The starting design was a minibinder of 63 residues, folded into three helices and modelled against ribosomal RNA large subunit methyltransferase H from Thiotrichales. Nothing was measured in a lab: every structure here was computed, and every effect was judged from the predicted interface.

Target sequence: MKIKIITLGEKPPKWVSDGYDEYKKRLSKSIPLELIELPIAKRTKTGNPKLWMEQEAKTILGKLNDSDHLVILDVNSKIISTEELADKMQNWKFNNPNVVILIGGPDGIDQSIKDIAKEKISISKMTFPHPLVRIIIAEQLYRAYTILEGHPYHK

Starting binder sequence: SLEEEAERFTEFSLGVASMARDDPEARELLRQAFLAYGAGDQERFDEYMKRFFKRAFRIWAAQ

The binder's third helix supplied much of the interface. Its F45, D46, M49, K50 and F53 gathered around target W15, while F57 and W60 lay farther along, around target Y23. From the first helix and the loop after it, F12 and V16 rested against target I136, and G15 and S18 made hydrogen bonds with target R143. The second helix met target P129 through Y37. Each trial made a mutation in the best design so far, called the incumbent.

## Trial 1: F9Y

F9Y added a hydroxyl to a phenylalanine in the binder's first helix that had no consistent contact with the target. Predicted affinity rose sharply, and the variant became the incumbent.

Y9 lay against target loop residues M126, T127 and F128 and hydrogen-bonded to the T127 backbone. Elsewhere, binder F34 met target P129 and L132, and the backbone hydrogen bond of binder V16 moved from target Y23 to R143. In this background, the hydroxyl may have helped settle the binder against the loop.

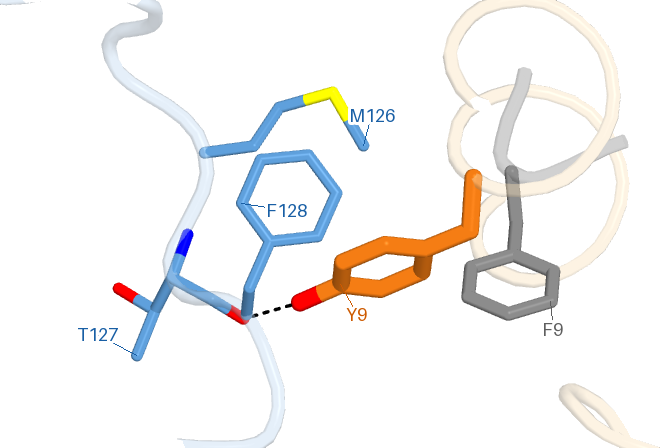
F9Y beside target M126, T127 and F128, with the old side chain in gray, the new one in orange and target residues in blue. Throughout, dashed lines are the polar contacts of just the one model drawn; the text follows the consensus of the predictions, so the two can differ.

## Trial 2: V16R

Binder V16 sat against target E139, its backbone hydrogen-bonded to R143. V16R replaced it with a long, positively charged side chain, and the variant came out far behind in the prediction.

R16 only grazed target E139, R143 and Y153. Binder R21 gained a hydrogen bond to the backbone of target K155, but binder S18 lost its bond to R143 and D46 lost its hold on W15. Although E139 offered an opposite charge, arginine was probably too large here, and target R143 may have repelled it.

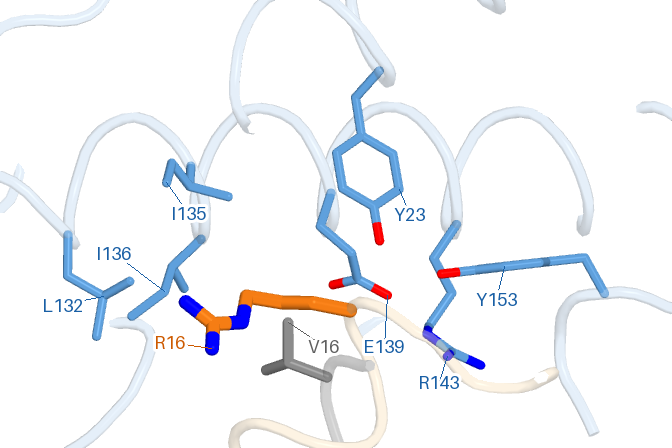
V16R with target Y23, L132, I135, I136, E139, R143 and Y153.

## Trial 3: D46Y

In the binder's third helix, D46 both touched target W15 and hydrogen-bonded to it. Exchanging it for an aromatic residue, D46Y, was predicted to be severely damaging.

Y46 still leaned on W15, but the hydrogen bond was gone. Other contacts shifted too: binder F45 traded target W15 for L132, and binder F34 left P129 and L132. Aspartate can accept a hydrogen bond from the tryptophan ring NH, and a bulky ring was apparently a poor substitute.

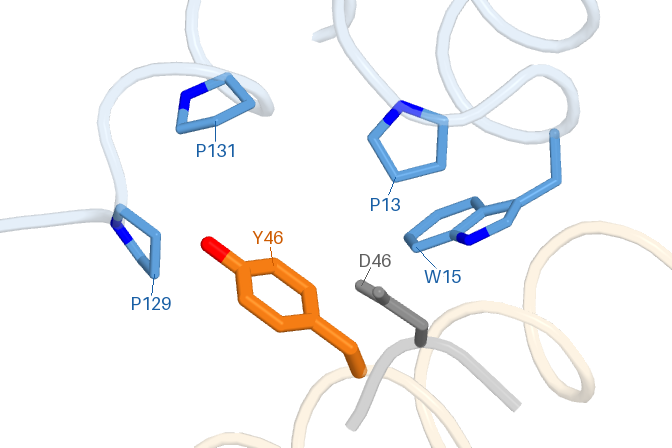
D46Y near target P13, W15, P129 and P131.

## Trial 4: W60I

W60I shrank a binder tryptophan that spanned target E22, Y23, R26, Y142 and Y153. Predicted affinity fell steeply.

I60 kept only faint contact with Y23 and R26. A broad, flat ring can cover tyrosines and the carbon stems of charged residues at once, and the short, branched isoleucine most likely lacked the reach to bridge this patch.

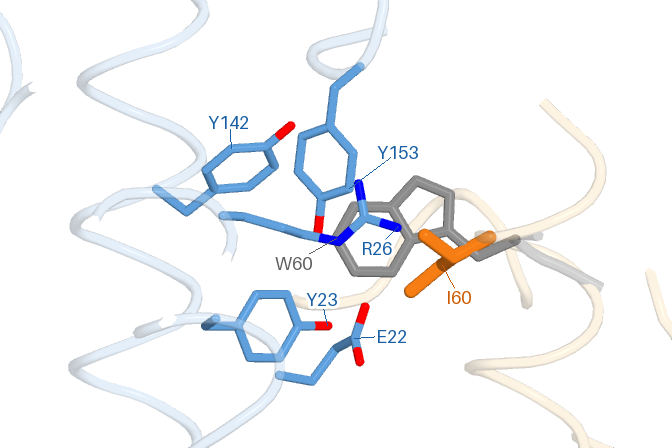
W60I facing target E22, Y23, R26, Y142 and Y153.

## Trial 5: M49F

Binder M49 was tucked against target W15 and L132. M49F kept the position hydrophobic while making it aromatic. The prediction put this variant far behind the incumbent.

It could not be placed reliably on the target, so there were no new contacts to interpret. One possibility is that flexible methionine fitted a space that a rigid ring could not.

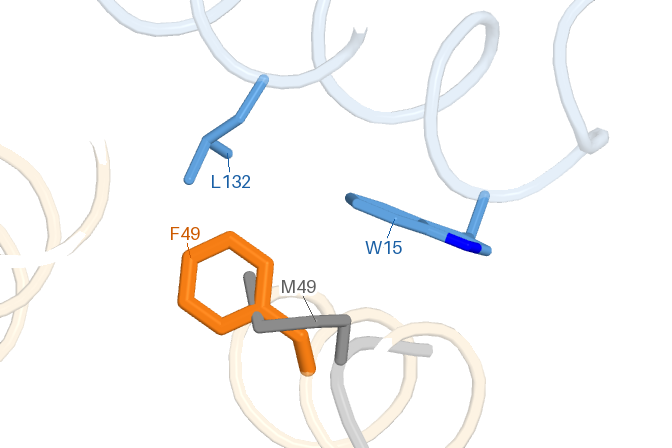
M49F laid onto the incumbent's pose, with target W15 and L132.

## Trial 6: F57Y

F57Y put a hydroxyl on the binder ring that covered G19, E22 and Y23 of a target helix. The result was a large drop in predicted affinity.

No trustworthy binding arrangement emerged, leaving the cause uncertain. Because glycine has no side chain, a ring can approach closely at target G19, and there may have been neither room nor a polar partner for the hydroxyl.

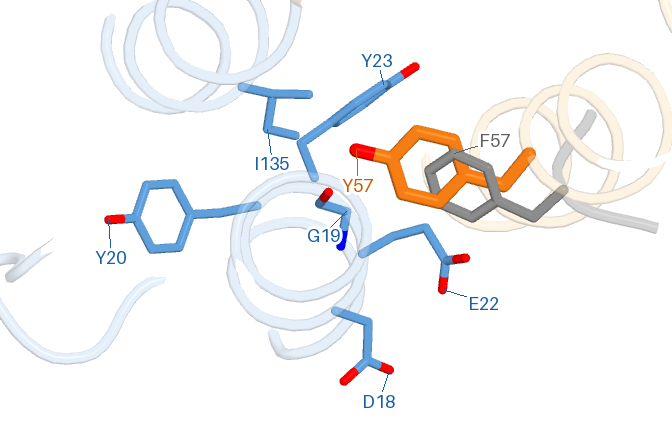
F57Y overlaid on the incumbent's pose, near target G19, E22, Y23 and their neighbours.

## Trial 7: G15Y

Binder G15, in the first helix, hydrogen-bonded to target R143 through its backbone. G15Y gave it a large side chain and was predicted to be highly damaging.

The variant's position on the target was too uncertain to read contacts from. Glycine plausibly let the helix come close to R143, whereas tyrosine got in the way.

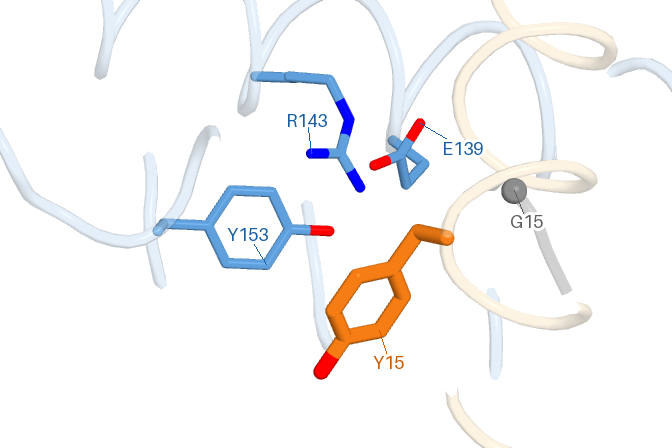
G15Y placed on the incumbent's pose, with target E139, R143 and Y153.

## Trial 8: M19V

M19V shortened a binder loop residue that lightly brushed target Y23 and Y153. This variant came out behind in the prediction.

V19 made firmer contact with Y153, and the backbone of binder V16 gained a hydrogen bond to the same tyrosine, while binder D46 no longer rested against target W15. These changes do not clearly explain the decline. Valine branches close to the backbone and may have suited the loop less well.

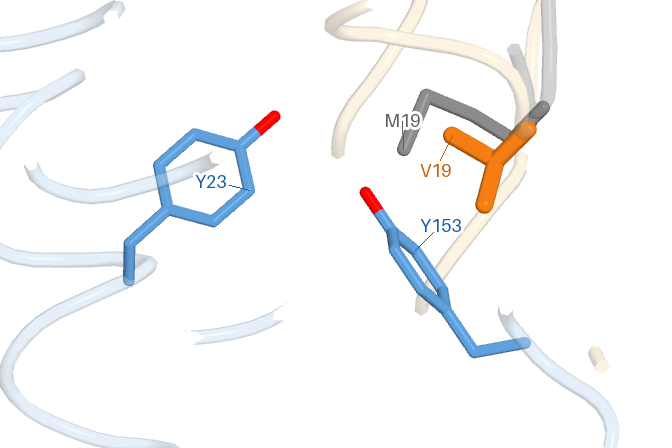
M19V next to target Y23 and Y153.

## Trial 9: F45T

The ring of binder F45 bridged target W15 and P129. With F45T, which substituted a small polar residue, predicted affinity fell a long way.

T45 had no lasting contact with the target, and nearby binder M49 lost touch with target L132. Aromatic rings sit well against both tryptophan and proline, so the mutation probably removed useful hydrophobic contact along with support for a neighbour.

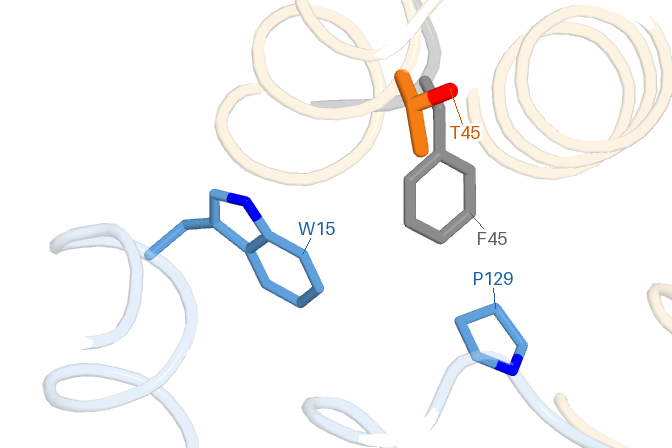
F45T alongside target W15 and P129.

## Trial 10: F57K

F57K replaced the binder ring over target G19, E22 and Y23 with a flexible, positively charged chain. It finished far behind the incumbent in the prediction.

As with tyrosine here, no dependable complex was obtained. Any attraction to target E22 seemingly failed to make up for the ring. Together, the two variants suggest that this site favored a flat, wholly nonpolar side chain.

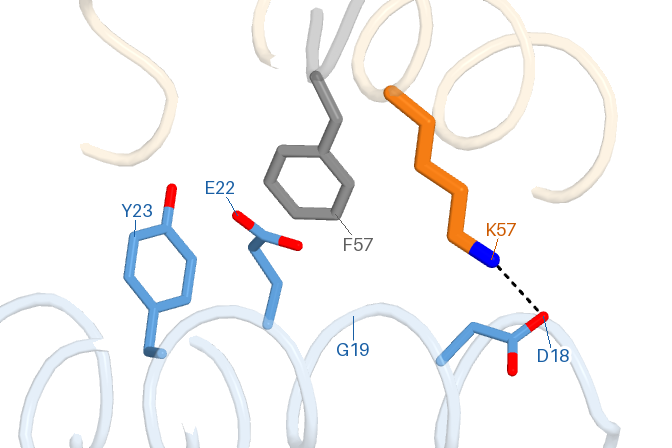
F57K superimposed on the incumbent's pose, with target D18, G19, E22 and Y23.

## Trial 11: R8K

Binder R8 made only glancing contact with target M126. R8K, which preserved the positive charge, was predicted to be tolerated, and the incumbent stayed in place.

K8 skimmed M126 just as lightly. Neither side chain appeared to contribute much at this edge of the interface.

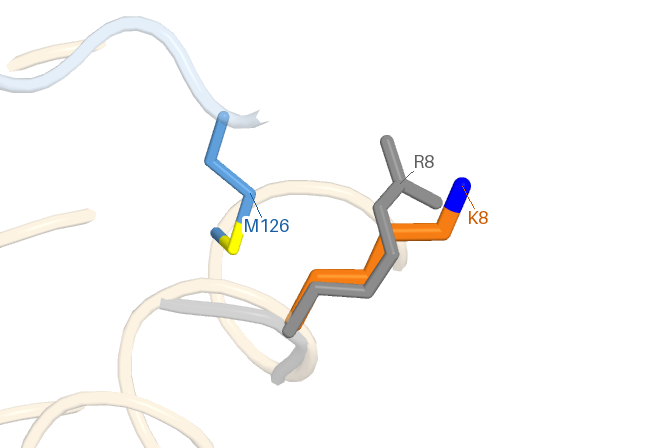
R8K beside target M126.

## Trial 12: S13L

S13L put a larger, hydrophobic residue in place of a first-helix serine with no regular target contact. Predicted affinity rose, and S13L was carried forward with F9Y.

L13 reached target L132, and the backbone of binder V16 gained a hydrogen bond to target Y153. Leucine likely extended the nonpolar interface across a gap that serine left open. Its greater preference for helices may also have helped.

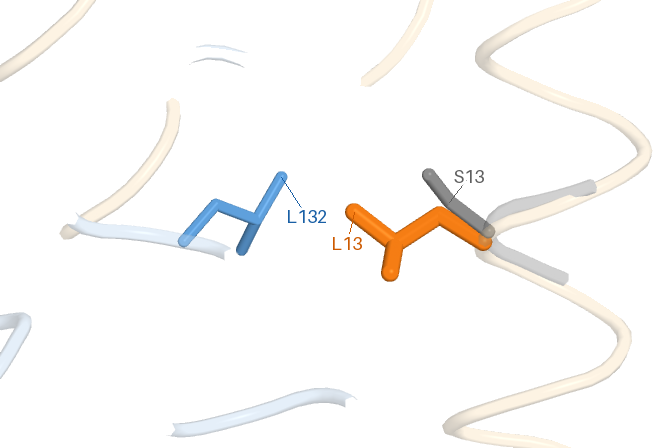
S13L with target L132.

## Trial 13: A17F

Just past the first helix, binder A17 scarcely reached target Y23. A17F enlarged its methyl group with a ring. The mutation was predicted to be advantageous, making F9Y/S13L/A17F the incumbent.

F17 nestled against target Y23, I135 and E139. Binder L13 took over contact with target I136 from F12, while the backbone hydrogen bonds from binder G15 to R143 and from V16 to Y153 disappeared. The surface buried by the ring presumably outweighed those losses.

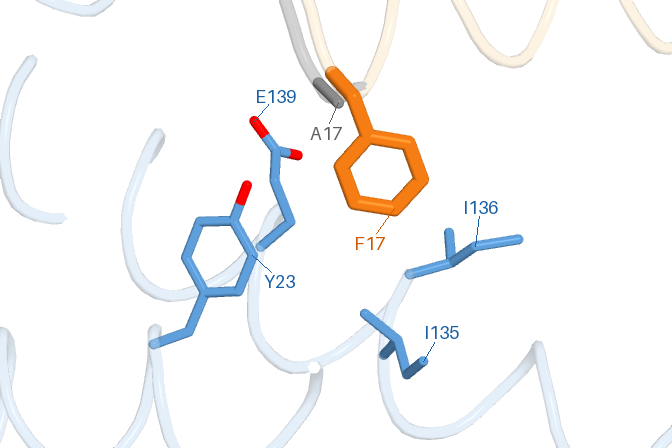
A17F among target Y23, I135, I136 and E139.

## Trial 14: F12V

Binder F12 now lay along target S124, M126 and F128. F12V cut it down to a small, branched residue and left predicted affinity about level, so it was not kept.

V12 retained M126 and F128 but missed S124, and binder Y9 stopped pressing against target T127. A smaller hydrophobic group seemed enough for this part of the loop.

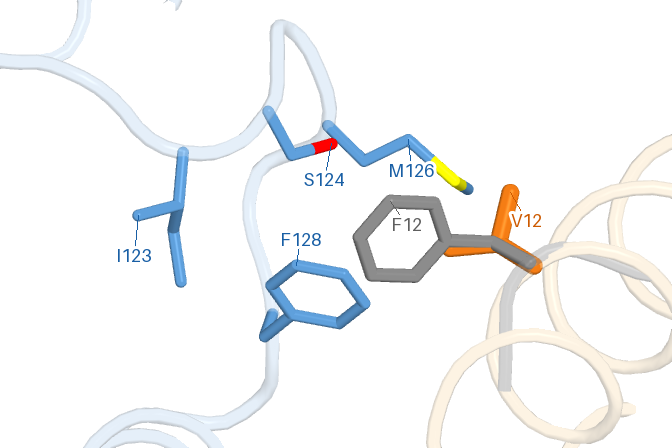
F12V near target I123, S124, M126 and F128.

## Trial 15: D46K

D46K reversed the charge of the binder aspartate that hydrogen-bonded to target W15. Predicted affinity fell relative to the incumbent.

K46 made only marginal contact with W15 and, unlike aspartate, could not accept a hydrogen bond through its side chain. Both lysine and tyrosine lost that bond and came out behind, which points to it as the likely value of D46.

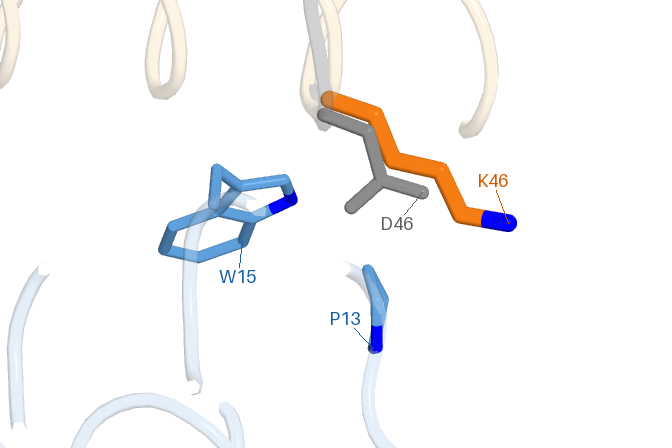
D46K beside target P13 and W15.

## Trial 16: Y9F

Y9F restored the starting residue at binder position 9, where tyrosine contacted target M126, T127 and F128 and bonded to the T127 backbone. The reversal was predicted to be tolerated, with no clear gain, so the incumbent kept Y9.

F9 lacked the hydrogen bond but sat against target M126, F128 and L132, while binder F34 lost target P129. In the starting design, F9 had found no stable partner. Perhaps L13 and F17 now held the helix so that either ring could engage, making the once valuable hydroxyl dispensable.

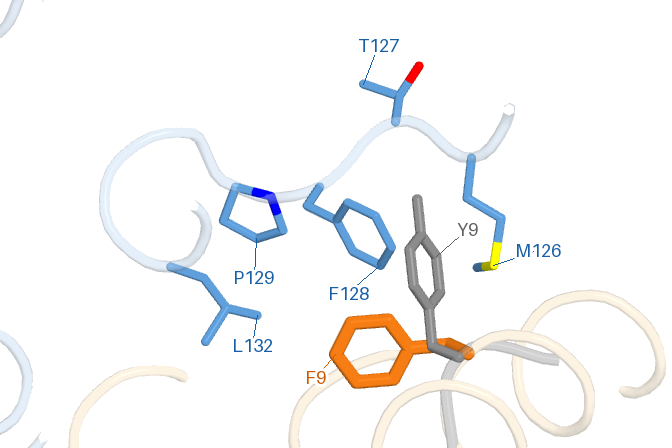
Y9F with target M126, T127, F128, P129 and L132.

## Trial 17: S18E

Binder loop residue S18 hydrogen-bonded to target R143, and S18E gave it a negative charge. The variant came out roughly even in the prediction and was not adopted.

E18 formed a salt bridge with R143. One polar interaction had replaced another, and the cost of drawing charged groups out of water may have cancelled the added attraction.

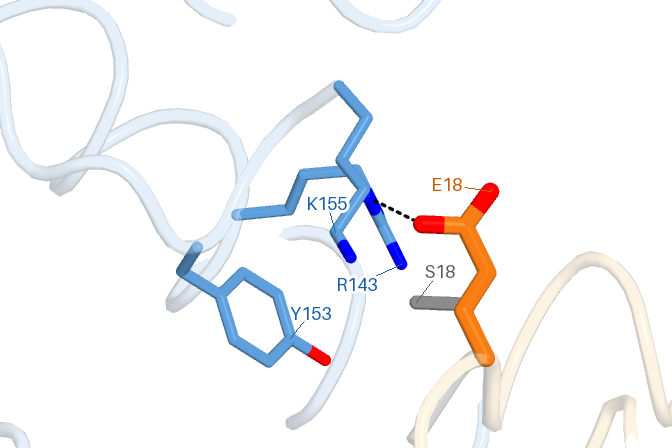
S18E near target R143, Y153 and K155.

## Trial 18: F12M

F12M exchanged the binder ring beside target S124, M126 and F128 for a flexible nonpolar chain. Predicted affinity hardly moved, and F12 remained.

Like valine, methionine held on to M126 and F128 and gave up S124. This supports the idea that hydrophobic contact mattered more here than a particular shape.

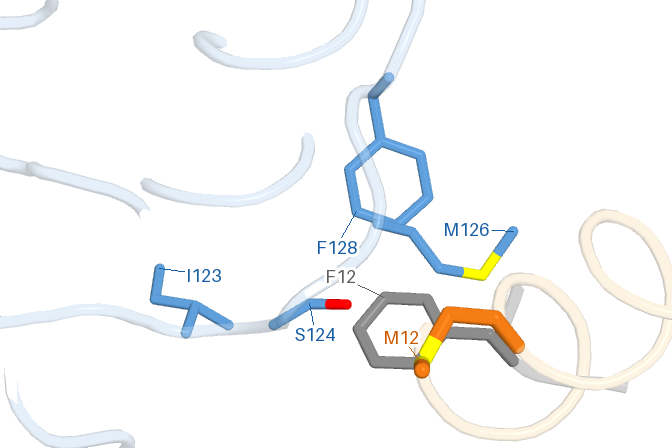
F12M alongside target I123, S124, M126 and F128.

## Trial 19: K50M

Binder K50 rested on target W15. K50M removed its charge while keeping a long side chain, and was predicted to be neutral, leaving the incumbent unchanged.

M50 touched W15 as well. Lysine had probably been using its carbon chain for that contact, a role methionine could fill equally well.

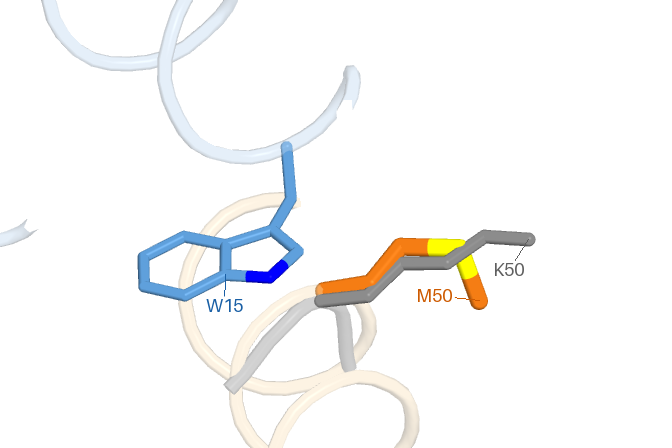
K50M next to target W15.

## The final design and what the target favors

The best design was F9Y/S13L/A17F, from trial 13. It came out far ahead of the start in the prediction, and its interface was modelled with confidence.

Final binder sequence: SLEEEAERYTEFLLGVFSMARDDPEARELLRQAFLAYGAGDQERFDEYMKRFFKRAFRIWAAQ

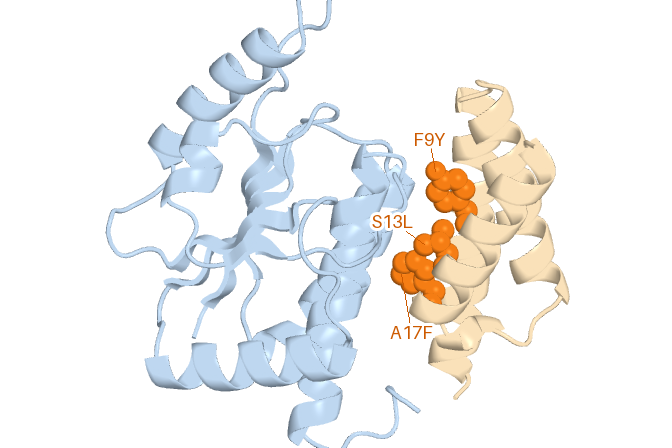
The whole final complex, with the target in pale blue, the binder in pale orange and the side chains that differ from the start as orange spheres.

The predictions favor a largely hydrophobic, closely fitted third helix. Around target W15, that means an aromatic ring at binder position 45, a hydrogen-bond acceptor such as aspartate at 46 and flexible methionine at 49. Binder F53 shared this patch but was never varied. Around target Y23, they favor phenylalanine at 57 and the broad ring of tryptophan at 60.

On the binder's first helix and the following loop, they favor leucine at 13 against target L132 and I136, and phenylalanine at 17 against target Y23, I135 and E139. Position 9 suits an aromatic ring, with tyrosine far ahead in the starting background and phenylalanine comparable once L13 and F17 were present. There is more freedom at 12, where valine and methionine both served, and room for lysine at 8, glutamate at 18 or methionine at 50.

The changes to avoid, according to the predictions, are bulk at binder position 15, a long positive side chain at 16, valine at 19, loss of the acceptor at 46, a rigid ring at 49, polar groups at 57 and smaller replacements for the rings at 45 and 60. Added size paid off where a residue had made little contact with a nearby target surface, while most residues already fitted closely against the target were best left as they were.